The target is a bacterial DinB-like domain-containing protein.

Target sequence: MPFRLDAVVAALARTPAVLDALLRTLPDEWVDGTEGPGTWSPRQVVAHLVDGERVDWTVRARAILAKETPTFAPYDIGGSVEQATDRPLTAWLDAFADARAENLAWLRSAHLTEVDLERTGIHPTFGLVTLRQLLATWVVHDHGHIVQIARTLARQSRDEVGPWTAFLSVFDG

Starting minibinder, 81 residues: SLIDRMIEIVKNEKEPFLQKMLLLARHLKVSESPRKEEYANEAGEILQTYIDIKKKGGPSPKDKETLRVLRIRVENLEEFI

Predicted starting complex, target first:
């Protein structure tokens, strides 16, 4: 599917509502459930997403627009995953929605052109990347975490589905 | 270093999971993250557990569950690339 900036903006704008609908009223034992030892709970995933809004997507986008092919600063996403249980889930959901709204306000105000989308940066691991690729990746990243959350929620009921366990591919990974 | 040892272990391996571990280790090698050691320790634990299971030849049902969890742990760790 060809890149469309308006579709990217629309998808990014919908993610807070999707997370809210999936999570806001669920019991803590579901929201803090995991897919196994060392994996993230939905609360931790939302906390991770908040960090990304602060230090990743628009920081890198602004850098590409401000300089000729900048090297991206290290993105050490903060300790929000480790601190996720320090705040109620509703606080993480609200923080994500507010941060996303602020970042989208900036993105809309940037009035990106096709020339802007071809501008480049240097990723420390991947090398040369375009602004177009960064924005597409931002959308796919949202979708990946929506899948992760839904898969984690499904697993909380794995012991209750009886023989359907064998048919539900969401439990395979 | 732990990262260099991980690269040596997996650099010639063809299995898709080990190729993902190689990419991850190479990213960590160039990382300037203040949490680099924490991530390297997590990756090292994942790799060691995988190798220990694969030495058995055929994974048990418990081993299959562990392998499933290891793939998810790698996915989470990849969030820092």

Every structure and outcome here is a computational prediction, and none has been confirmed by experiment.

## V69Y and E79V

The starting design is our first reference. Its V69 rests against target G36 and P37, while its E79 touches target W40 and hydrogen-bonds to H48, H141 and H145. How does a candidate with V69Y and E79V fare?

It is predicted to fare worse. Y69 adds contact with target T39 and a hydrogen bond to the P37 backbone. V79 touches target W40, H48 and I77 but cannot hydrogen-bond to the histidines. Either substitution could be responsible, and neither is kept.

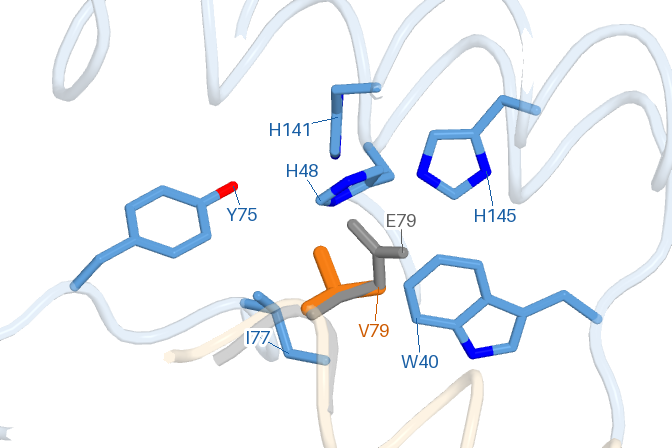
E79V, with the old side chain in gray, the new one in orange, and target W40, H48, Y75, I77, H141 and H145 in blue. The close-ups each come from a single predicted structure, whose polar contacts are dashed; the discussion ignores those that don't recur across predictions.

## Y39F and N76T

Binder Y39 hydrogen-bonds to target D76, and binder N76 lies against target W40 while bonding to Q148. How would Y39F with N76T compare with the reference?

Its predicted affinity is a close match, and the reference stays. F39 has no steady target contact, and T76 keeps only W40. Both hydrogen bonds disappear at little apparent cost, perhaps because water can satisfy these polar groups about as well.

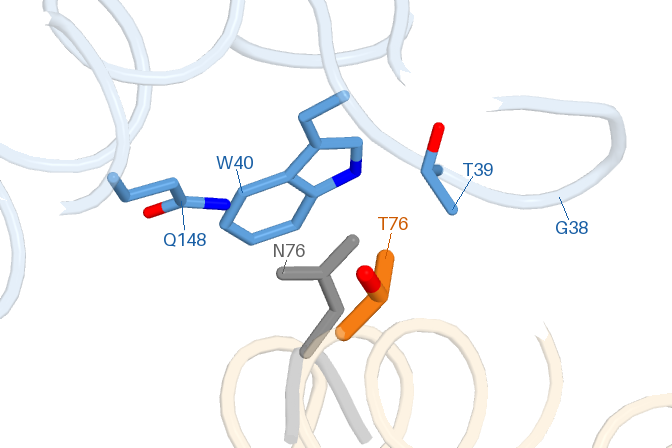
N76T beside target G38, T39, W40 and Q148.

## R35Q and I72S

R35, in a binder loop, forms salt bridges with target D76 and E82 and touches G78. I72, on the binder's fourth helix, leans on target E35 and T39. Is binding up, down or flat after R35Q and I72S?

Down, in the prediction. The candidate cannot be placed reliably on the target, so there are no new contacts to read. Losing a charge and a hydrophobic contact together may remove too much support.

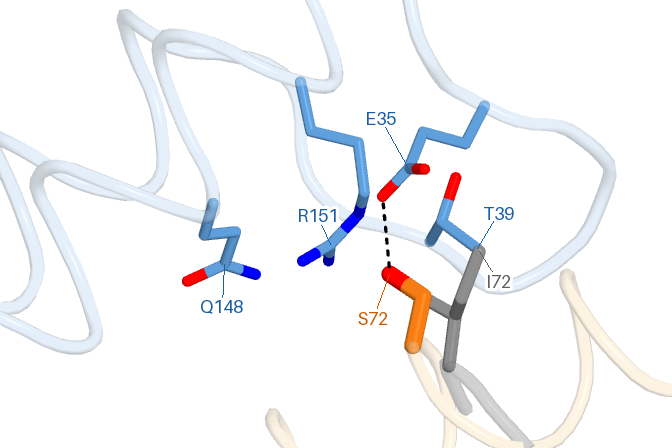
I72S with target E35, T39, Q148 and R151.

## E79L

Return to binder E79, with its three target histidines and its contact with W40. How would you characterise binding after E79L alone?

Predicted binding is essentially unchanged, and E79 stays. Leucine touches only target I77, and binder F80 loses target W40, but the backbone of binder I81 gains hydrogen bonds to target R60 and H123. These may compensate, so the histidine bonds do not appear indispensable.

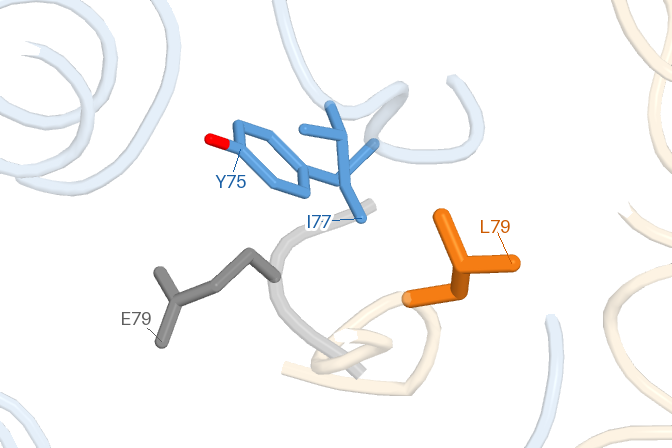
E79L near target Y75 and I77, with the old binder laid onto the new pose.

## V69F and I72L

Binder V69 and I72 together cover target E35, G36, P37 and T39, all in one loop. Does combining V69F with I72L improve binding?

No, it makes predicted binding far worse, and no dependable bound arrangement emerges. Both new residues are still hydrophobic, which suggests a problem of shape: phenylalanine is much larger than valine, and leucine branches at a different point from isoleucine. We cannot tell which matters more.

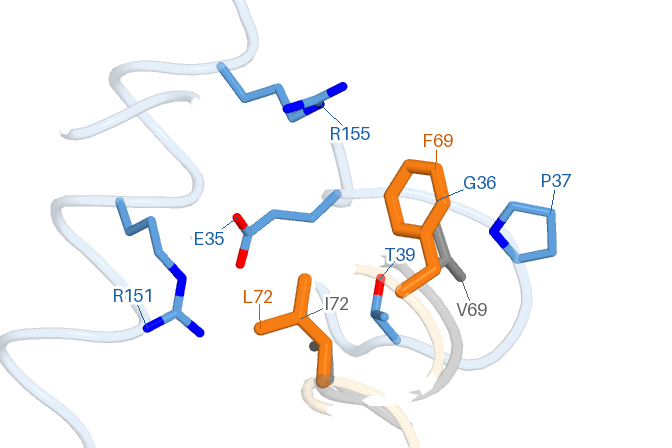
V69F and I72L with target E35, G36, P37, T39, R151 and R155.

## R73T

Binder R73 lies against G38 in that same target loop. Is R73T a good idea or a bad idea for binding?

Modelled binding drops, so the arginine stays. Threonine still touches target G38, and binder S33 even gains a contact with target D76, so the contacts do not explain the result. One possibility is that threonine, which branches close to the backbone, suits the fourth helix less well.

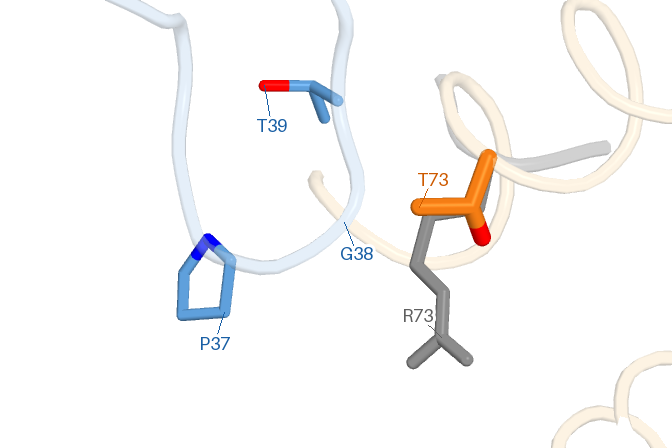
R73T beside target P37, G38 and T39.

## E78W

Binder E78, also on the fourth helix, makes no consistent contact with the target. How does the E78W candidate fare against the reference?

About equally, by prediction, and it is not carried forward. The tryptophan reaches target F126, a chemically reasonable partner for an aromatic ring. Perhaps this lone contact buries too little of the large side chain to make a difference.

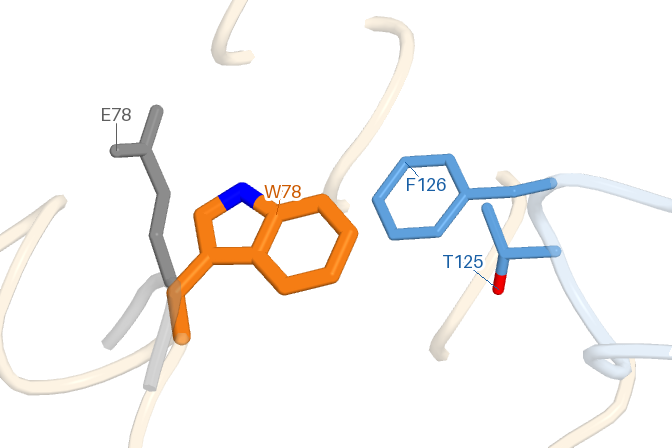
E78W near target T125 and F126.

## F80L

Near the end of that helix, binder F80 sits against target W40 and I77. Where would you place F80L relative to the reference in affinity?

It is predicted to outperform the reference, and takes its place. L80 keeps the contact with target W40 and gives up I77, so added contacts cannot account for the gain. A smaller hydrophobic side chain may simply settle more comfortably beside the tryptophan.

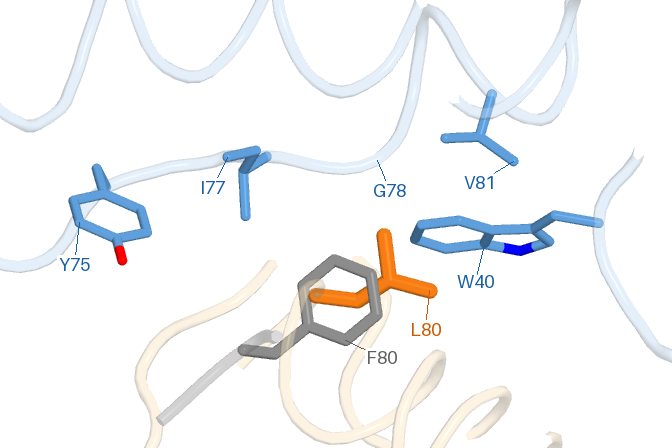
F80L among target W40, Y75, I77, G78 and V81.

## H27M and L80F

H27, on the binder's second helix, touches and hydrogen-bonds to target T125, while binder L80 now meets target W40. Up, down or flat after H27M and L80F?

Computed binding goes down. M27 stays against target T125 without the hydrogen bond, and F80 spreads over target W40, I77, G78 and V81. Undoing the favorable F80L plausibly contributes despite this broader contact, and the share of H27M is unknown.

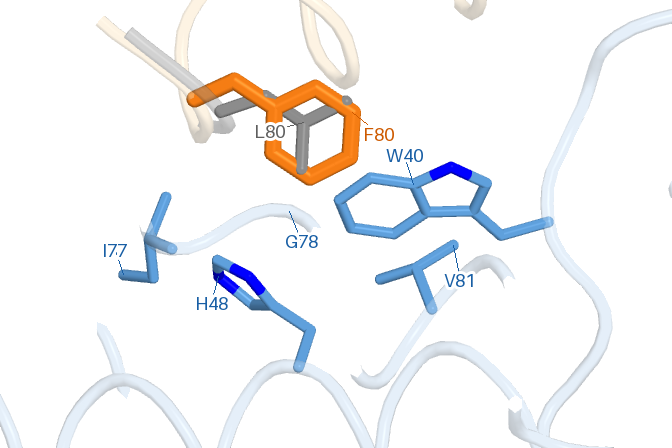
L80F among target W40, H48, I77, G78 and V81.

## N76Y

Binder N76 fits beside target W40 and offers a hydrogen bond to Q148. How would you describe the effect of N76Y?

Predicted binding is impaired. The tyrosine touches target T39, W40, V45 and Q148 but loses the bond, and farther away binder R35 loses its salt bridge to target D76. Since the earlier candidate with threonine here tolerated losing the Q148 bond, the likelier trouble is bulk that shifts the binder.

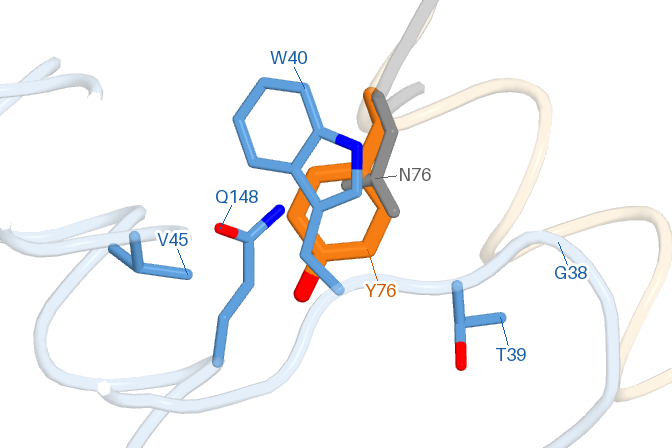
N76Y with target G38, T39, W40, V45 and Q148.

## R35H and R73S

In the reference, binder R35 pairs with target D76 and E82, and binder R73 rests on target G38. Do R35H and R73S together improve binding?

No, they are predicted to weaken it. H35 touches target G78 without either salt bridge, and S73 only grazes target P37, G38 and T39. The decline agrees with the earlier cost of replacing R73, although the histidine could also contribute.

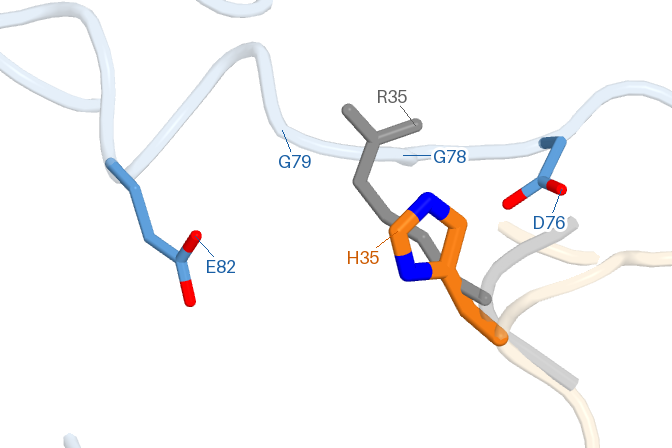
R35H near target D76, G78, G79 and E82.

## E79H

Binder E79 still lies against target W40 and bonds to H48, H141 and H145. Would E79H be a good move or a bad one?

Expected affinity falls. H79 touches target W40, H48 and H145 but hydrogen-bonds only to H141. A ring that remains among the histidines may fit them less well than a carboxylate does, whereas the tolerated leucine left that cluster altogether.

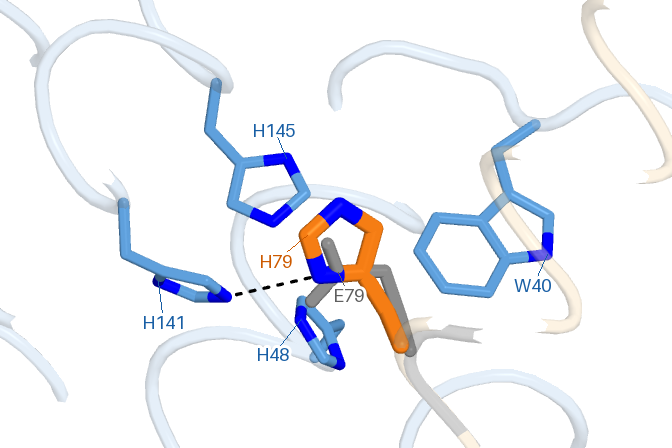
E79H among target W40, H48, H141 and H145.

## R35W and E38K

Binder R35 has its salt bridges to target D76 and E82, while E38, on the binder's third helix, has no steady partner. How does a candidate with R35W and E38K fare?

It fares better in the prediction and becomes the reference, retaining L80. W35 lies on target G78 and G79, K38 forms a salt bridge with target E82, and binder S33 and Y39 gain hydrogen bonds to target D76. Glycines leave backbone exposed for a flat ring to cover, so the pair may divide the work, with tryptophan supplying surface and lysine charge.

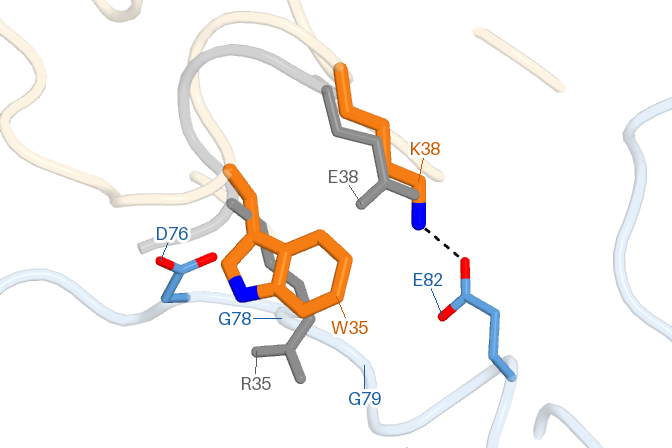
R35W and E38K with target D76, G78, G79 and E82.

## W35R

Binder W35 now covers target G78 and G79. If W35R restores the arginine while K38 remains, how does affinity compare with the reference?

It is predicted to fall far short. R35 regains its salt bridges to target D76 and E82 and touches G78, but no longer covers G79, and binder E65 loses a salt bridge to target R155. This isolates the value of tryptophan when K38 is present: its broad ring seems to serve better than another positive charge.

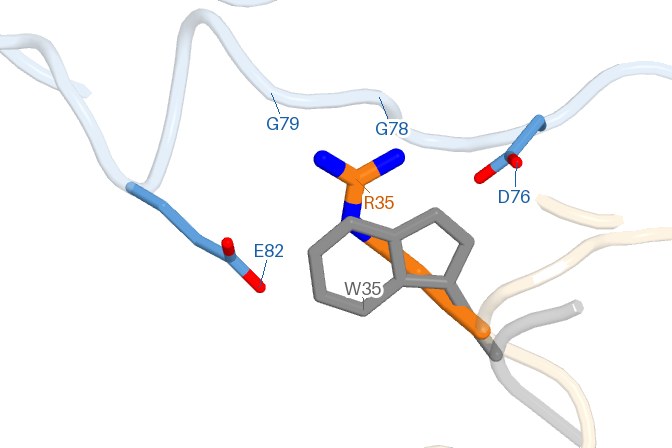
W35R beside target D76, G78, G79 and E82.

## W35R and I81F

The reference keeps W35 on the target's glycines. Its terminal residue, I81, touches target T125 and F126 and bonds through its backbone to H123. Does binding rise, fall or stay flat with W35R and I81F?

Predicted binding falls sharply. This time R35 only hydrogen-bonds to the backbone of target I77. F81 keeps the old contacts, adds packing against target H123 and gains a backbone bond to R60. W35R alone causes a large drop, so we can infer only that I81F does not rescue it.

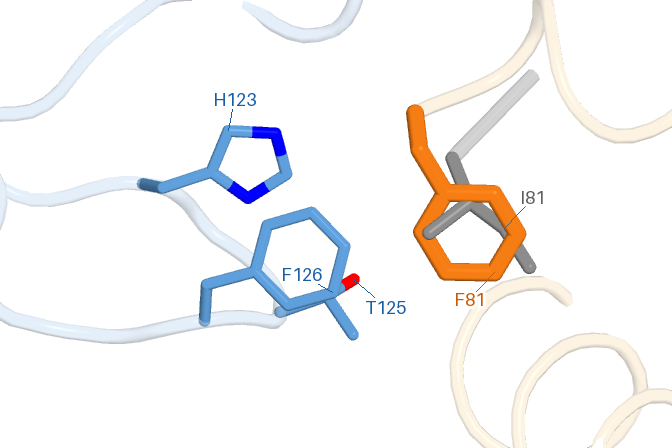
I81F beside target H123, T125 and F126.

## E79D and I81F

In the reference, binder E79 bonds to the three target histidines and touches W40, H48 and I77, while binder I81 rests on target T125 and F126. How would you characterise E79D combined with I81F?

Computed binding is severely impaired. D79 keeps the histidine bonds but loses target W40 and I77, and F81 makes the same contacts as in the previous candidate. The shorter aspartate may pull the binder out of position to reach its partners, or the phenylalanine may crowd the site. Neither is tested alone, and neither is kept.

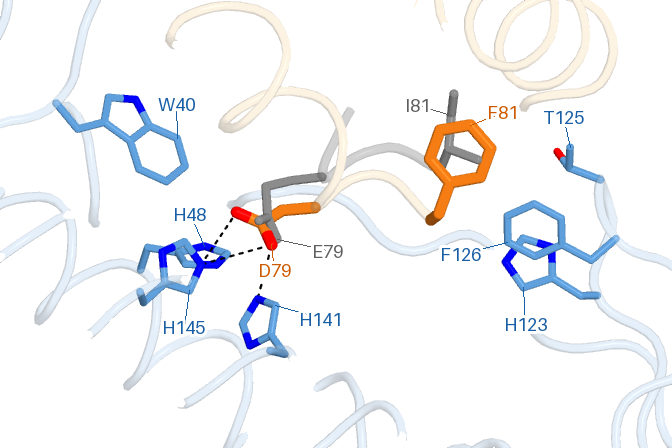
E79D and I81F with target W40, H48, H123, T125, F126, H141 and H145.

## What the predictions favor

The best candidate carries R35W, E38K and F80L. Its modelled interface is confident, and its predicted binding is far better than that of the starting design.

Final sequence: SLIDRMIEIVKNEKEPFLQKMLLLARHLKVSESPWKEKYANEAGEILQTYIDIKKKGGPSPKDKETLRVLRIRVENLEELI

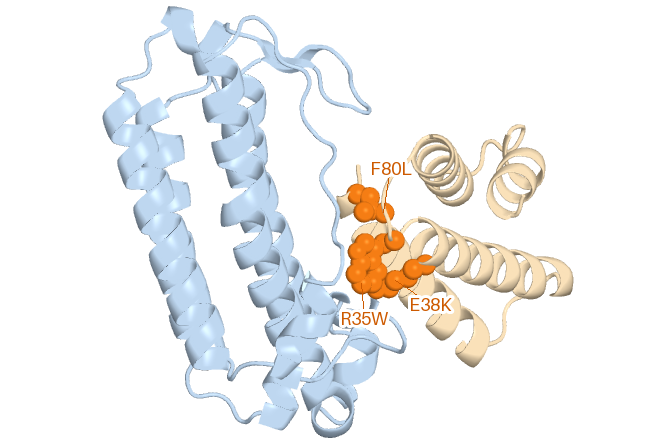
The whole final complex, with the target in pale blue, the binder in pale orange and the side chains that differ from the start as orange spheres.

Against the target segment from D76 to E82, the predictions favor a broad aromatic ring at binder position 35, lying over the glycines. It is accompanied by a lysine at 38 facing target E82, although the lysine's separate contribution is untested.

The binder's fourth helix carries most of the remaining interface. The favored arrangement has V69, I72 and R73 along the target loop from E35 to T39, a compact residue at 76 beside target W40, and leucine in preference to phenylalanine at 80, where it finally touches target D76 and I77. Glutamate at 79 suits the target's histidines, though leucine is tolerated in the starting design, and binder I81 covers target T125 and F126.

The predictions discourage tyrosine at binder position 76, threonine at 73, histidine at 79 and a return to arginine at 35 alongside K38. They also weigh heavily against pairing V69F with I72L, or E79D with I81F. On this target, they appear to favor side chains of fitting size and shape over those that merely add contacts.